Tuning a minibinder against a copper-binding protein

The target is a copper-binding protein from Pseudomonadota, or possibly one domain of it: MLLFAGAAFAQSHQATGVVKRIDAAKGVVSLKHEAIKSLNWPGMTMDFNVRDPKLIVGVKPDQQVKFEFVEDKGRYVITSIR

The starting design is an 89-residue minibinder: SNHTVSKKETLAIMKKFKKEDPKAFKRLFKEAKRVLKAQEDGKEVSDEHVLIFLQIRFRQVLAQMKENGEKLDIKKAVRKVRKKLRELA

In silico complex, binder last:
Amino acid sequence: MLLFAGAAFAQSHQATGVVKRIDAAKGVVSLKHEAIKSLNWPGMTMDFNVRDPKLIVGVKPDQQVKFEFVEDKGRYVITSIR
Amino acid sequence: SNHTVSKKETLAIMKKFKKEDPKAFKRLFKEAKRVLKAQEDGKEVSDEHVLIFLQIRFRQVLAQMKENGEKLDIKKAVRKVRKKLRELA
């Protein structure tokens, strides 16, 4: 299989939200996030991908977090969370 | 992988769906609006925000279908979007 990870420089977006669910095995965090003005998104709950499991160490359901993400091929991938 | 589904491509598929089956599109839009309102604690949401919410769901579904090697079948995509909306409700 020839797998070439896209190296395109994706714009990072900043958001705040409440963690609803964590599936570490699948690398998914569900977040009820506030409106994101940079994308003209309303507040909503959606799944984000986490590819680096170190990012979610100590992150728990119902925790309010600030996070950053990029769009990669129709998926939204967390790049930082605190 | 080299597979991608753009926002523009997603909107084109949604417009085609709306043209081909406007009643099904209206039902899906209403369902999306109900889910989004519930997530916003019952606050009114604009039609623009409902379309953004719906476009994101379509894009995620279409990206997954493309990654799985599936044809981008509009009826199948709509069924998967409805399933995702029920999961979010």

The site spans strands and loops of the target. It offers the largely nonpolar side chains of W41, P42, M44, M46 and Y76, along with the charges of K32, D47, E71, K73 and R75. The binder meets it mainly with helices 2 and 3. Every structure here is computed, and every effect on binding is a model's judgment of the interface, not a measurement. Each trial makes its swaps in the working design, the best one so far, and is compared with it.

1. We begin with I to K at position 56, in helix 3, which is predicted to weaken binding severely. The isoleucine nestles among the target's W41, M44, M46 and Y76. With lysine, the binder cannot be placed reliably, so there are no new contacts to read. The likely problem is the cost of burying a charge among nonpolar side chains. I56 stays.

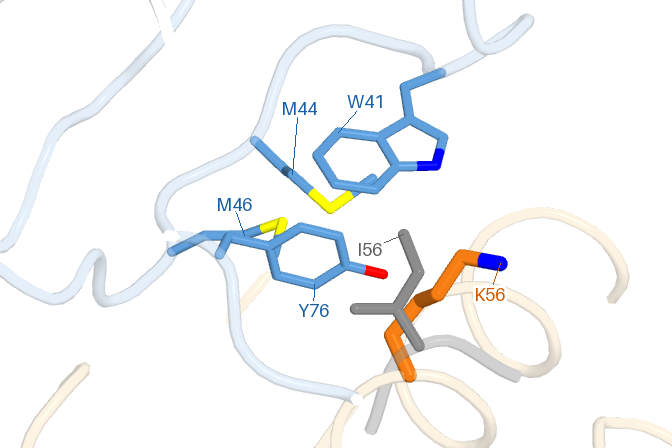
I to K at position 56, with the old side chain in gray, the new one in orange, and target residues W41, M44, M46 and Y76 in blue. In every panel, a dashed line is a polar contact in that particular model; the text goes by what most predictions agree on, which may be fewer bonds.

2. R to Q at position 59 and Q to G at position 60, both in helix 3, are together predicted to be tolerated. Position 59 loses its salt bridge to the target's E71 but still rests on G74. Q60 only grazes the target, and glycine makes no lasting contact. The binder's Q64 also loses its hydrogen bond to target R75. These polar links seem dispensable here, but with nothing gained, neither swap is kept.

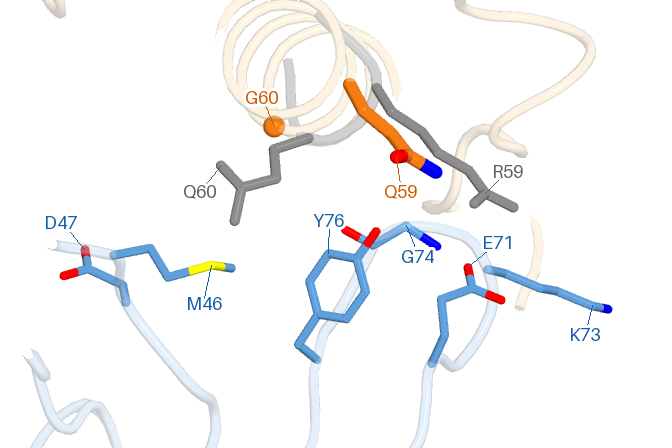
R to Q at position 59 and Q to G at position 60, near target residues including D47, E71 and G74.

3. H to D at position 3, in the binder's N-terminal loop, is predicted to leave binding about the same. Histidine brushes the target's K73, while aspartate settles against it. An acid beside a lysine looks attractive, but water may screen much of the attraction. We keep H3.

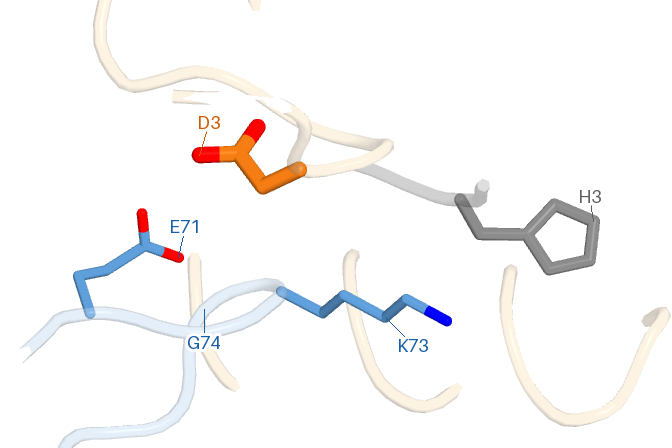
H to D at position 3, with the old binder laid onto the new pose, beside target E71, K73 and G74.

4. Next comes H to F at position 49, in helix 3, with little predicted effect on binding. Histidine leans on the target's P42, and phenylalanine extends that contact to G43 and M44. Other contacts come and go, with the binder's I52 leaving target N40 and W41, so gains and losses may cancel. The working design stands.

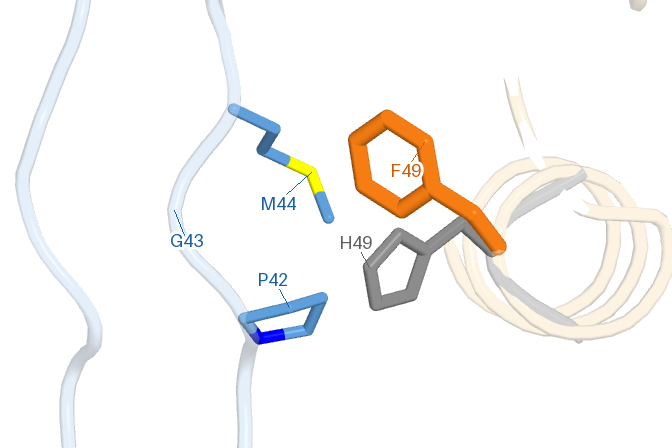
H to F at position 49, with the old binder laid onto the new pose, beside target P42, G43 and M44.

5. N to E at position 68, in helix 3, is predicted to be neutral. Neither side chain holds a contact with the target, which probably explains why the added charge matters little. The hydrogen bond from binder Q64 to target R75 again drops out without apparent cost. N68 remains.

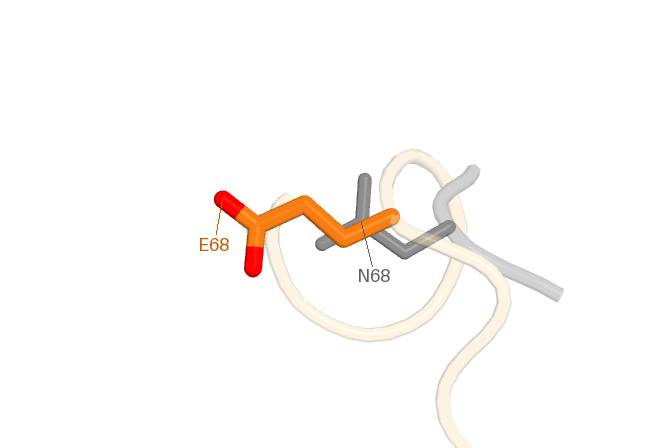
N to E at position 68, with no target residue near enough to draw.

6. Pairing H to N at position 49 with E to Q at position 67, both in helix 3, is predicted to be tolerated. Asparagine still lies against the target's P42, but the uncharged glutamine gives up the salt bridge to target R75. Among other shifts, the binder's E40 finds a salt bridge with target K32, which may compensate. Neither swap goes forward.

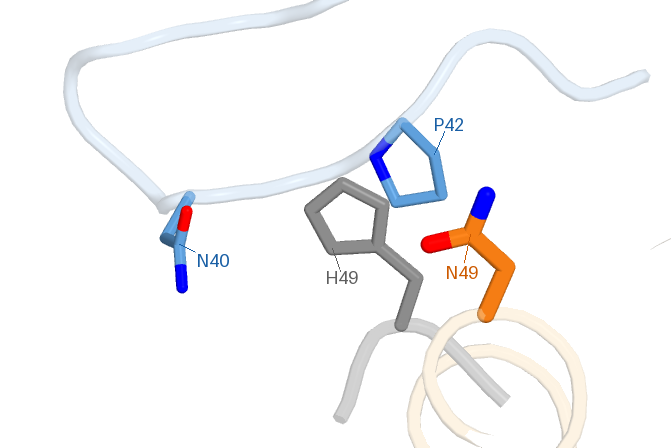
H to N at position 49, beside target N40 and P42.

7. With Q to D at position 39, in helix 2, predicted binding hardly moves. Both residues touch the target's M44 and hydrogen-bond to the backbone of its T45. Aspartate adds a bond to the T45 side chain, perhaps offset by the cost of stripping water from a carboxylate. We keep Q39.

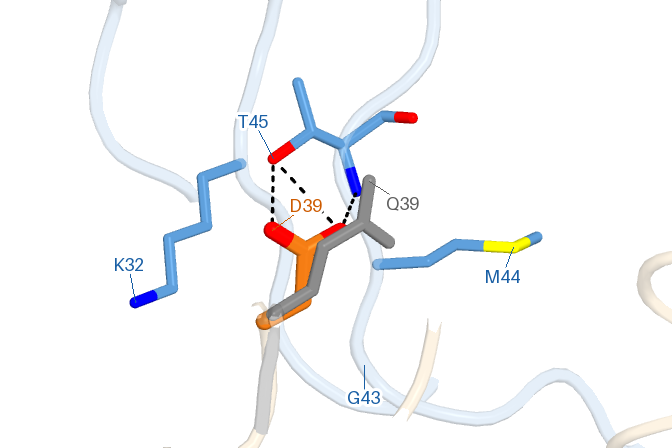
Q to D at position 39, with target K32, G43, M44 and T45.

8. E to R at position 40, in helix 2, is predicted to improve binding. Glutamate sits against the target's G43, whereas arginine only skims P42 and G43. Next door, however, the binder's D41 gains a salt bridge with target K32. The benefit may therefore be indirect, with the charge reversal helping a neighbor find a partner. R40 joins the working design.

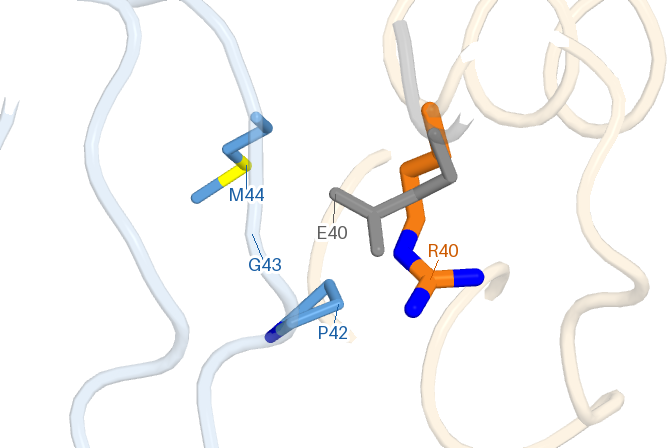
E to R at position 40, with target P42, G43 and M44.

9. E to Q at position 48, in helix 3, is predicted to neither boost nor diminish binding. The glutamate's hydrogen bond to the target's N40 fades to a glancing touch, suggesting that this bond contributes little. E48 stays.

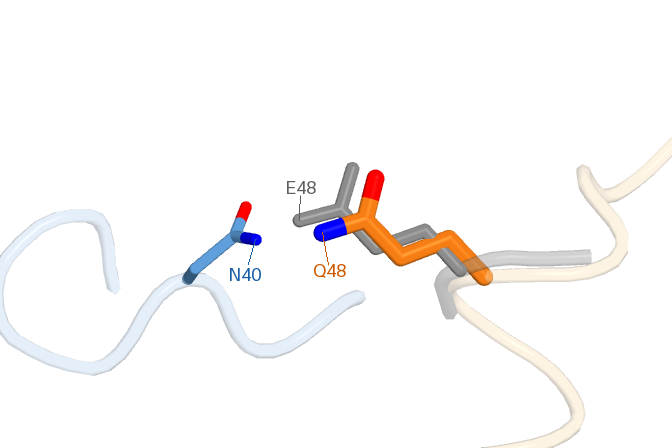
E to Q at position 48, beside target N40.

10. R to L at position 57, in helix 3, is predicted to strengthen binding greatly. Arginine only grazes the target's T45 and M46, and leucine has no stable target contact at all. The gains appear elsewhere: relative to the working design, the binder's L36 and Q39 pick up contact with target M44, and its I56 with target Y76. Possibly, replacing a long, charged side chain with a helix-friendly nonpolar one lets the surrounding face seat better. L57 is carried forward.

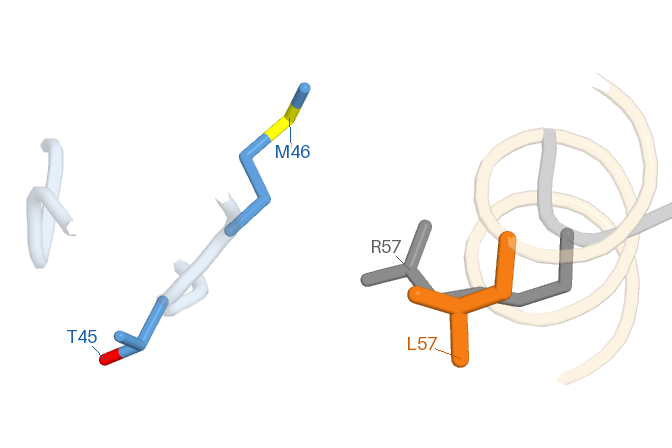
R to L at position 57, near target T45 and M46.

11. For Q to N at position 64, in helix 3, the prediction is essentially unchanged binding. In the working design, Q64 now scarcely reaches the target's R75, while the shorter asparagine hydrogen-bonds to it. Meanwhile the binder's Q39 slips off target M44, which may cancel the gain. The working design stands.

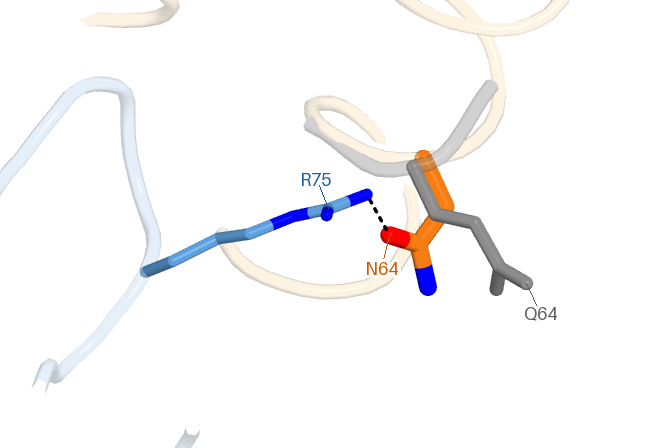
Q to N at position 64, beside target R75.

12. A to K at position 38, in helix 2, combined with Q to N at position 64, is predicted to be advantageous. N64 again bonds to the target's R75, and the binder's I56 loses contact with target Y76. Since N64 alone is neutral, K38 seems to matter, by itself or in combination. Yet neither alanine nor lysine there engages the target, so the contacts do not tell us why. Both swaps enter the working design.

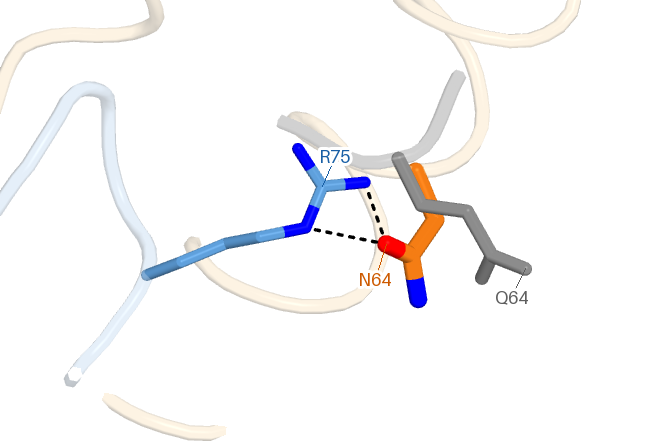
Q to N at position 64, shown with target R75.

13. I to P at position 56, together with Q to G at position 60, is predicted to impair binding severely. Proline touches the target's W41, M46 and Y76 but loses M44, and glycine gives up the hydrogen bond that Q60 now makes to the backbone of target D47. Both replacements also tend to destabilize helices. Glycine is tolerated in trial 2, which casts suspicion on proline, but Q60 has no such bond to lose in that trial, so we cannot separate the two. Both are dropped.

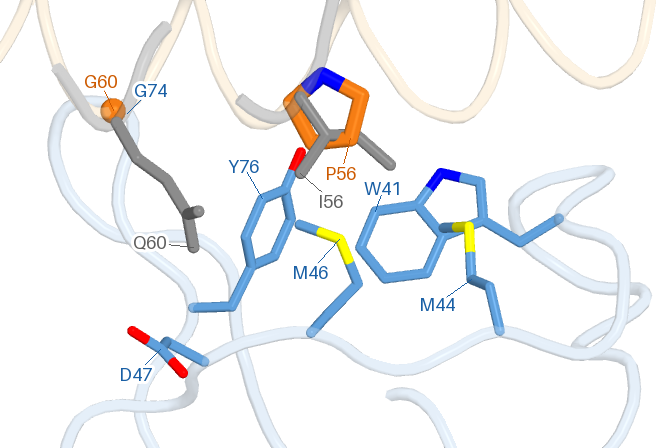
I to P at position 56 and Q to G at position 60, with target residues including W41, M44, M46, D47 and Y76.

14. T to E at position 4, in the N-terminal loop, is predicted to make little difference. Both residues lie against the target's K73. As in trial 3, offering this lysine an acid brings no evident reward, and T4 remains.

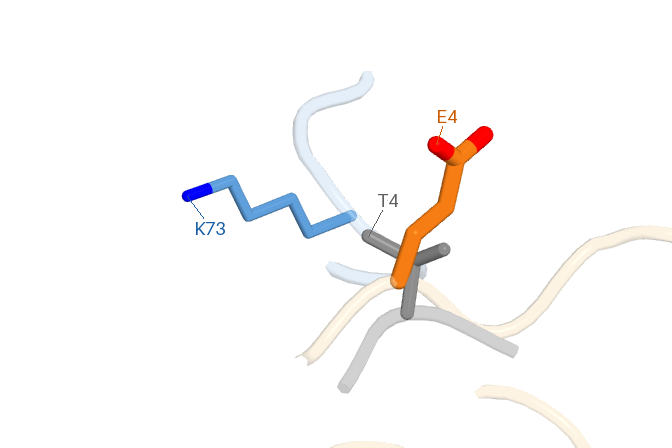
T to E at position 4, beside target K73.

15. Q to L at position 60 and A to R at position 63, both in helix 3, are predicted to be highly damaging as a pair. Leucine cannot make the hydrogen bond to the backbone of target D47. Where the small alanine fits against the target's G74, arginine reaches K73 and R75 and bonds to the K73 backbone, but brings its positive charge near target R51 and R75. Repulsion and the lost bond could both contribute. Neither swap is kept.

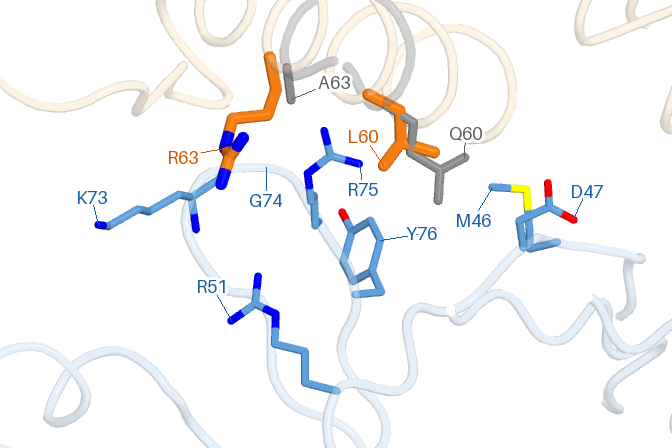
Q to L at position 60 and A to R at position 63, with target residues including D47, R51, K73, G74 and R75.

16. N to L at position 64 is predicted to diminish binding. The hydrogen bond to the target's R75 gives way to a faint touch, and new packing elsewhere, on target M46 and Y76, does not make up for it. Both asparagine and glutamine serve here in earlier designs, so this spot beside a charge probably prefers a polar side chain. N64 stays.

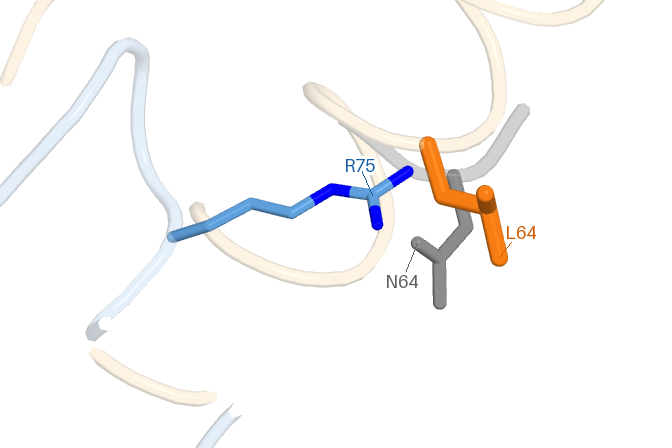
N to L at position 64, beside target R75.

17. A to H at position 63 with E to A at position 67 is predicted to weaken binding sharply. Histidine trades alanine's fit against the target's G74 for contact and a hydrogen bond with R75, while position 67 loses its salt bridge to that arginine. The binder's R59 also loses its packing against target E71. Removing the charge at 67 is tolerated in trial 6, and both pairs that enlarge position 63 fare badly, so crowding there is plausible, though no trial isolates it. We keep A63 and E67.

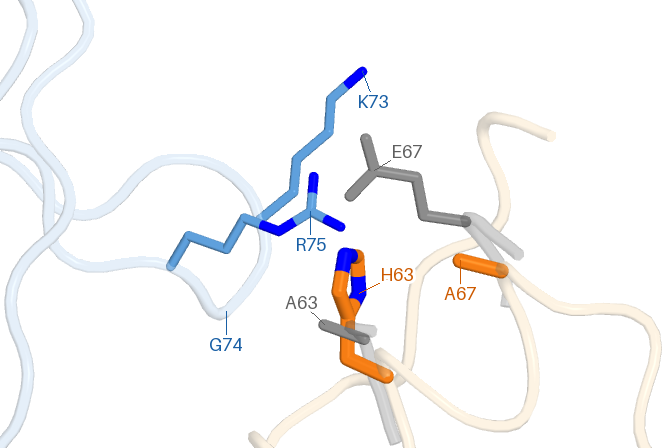
A to H at position 63 and E to A at position 67, with target K73, G74 and R75.

The best design overall carries A to K at position 38, E to R at position 40, R to L at position 57 and Q to N at position 64. It is predicted to bind far better than the starting design, and its interface is modelled with confidence.

Its sequence is: SNHTVSKKETLAIMKKFKKEDPKAFKRLFKEAKRVLKKQRDGKEVSDEHVLIFLQILFRQVLANMKENGEKLDIKKAVRKVRKKLRELA

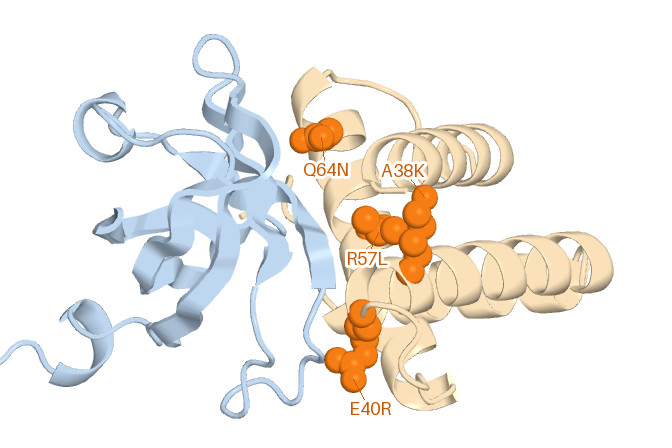
The whole final complex, with the target in pale blue, the binder in pale orange, and side chains that differ from the start as orange spheres.

So what does this target want from a binder? The predictions favor a nonpolar center, with the binder's I56 against target W41, M44 and M46, flanked by the binder's L36, I52 and F53. Beside it, they strongly prefer leucine to arginine at position 57. In helix 2 they favor arginine at 40, where the neighboring D41 pairs with target K32, and lysine at 38 in the company of N64, although neither basic residue grips the target itself.

Along the rest of helix 3, the favored arrangement has Q60 bonding to the backbone of target D47, a small A63 against target G74, and polar N64 and E67 facing target R75, though the evidence for 60, 63 and 67 comes only from paired swaps. Extra acids near target K73 bring no predicted gain. The predictions argue against a positive charge at 56, helix-breaking residues at 56 and 60 together, leucine at 64 and, more tentatively, a bulky or positive side chain at 63.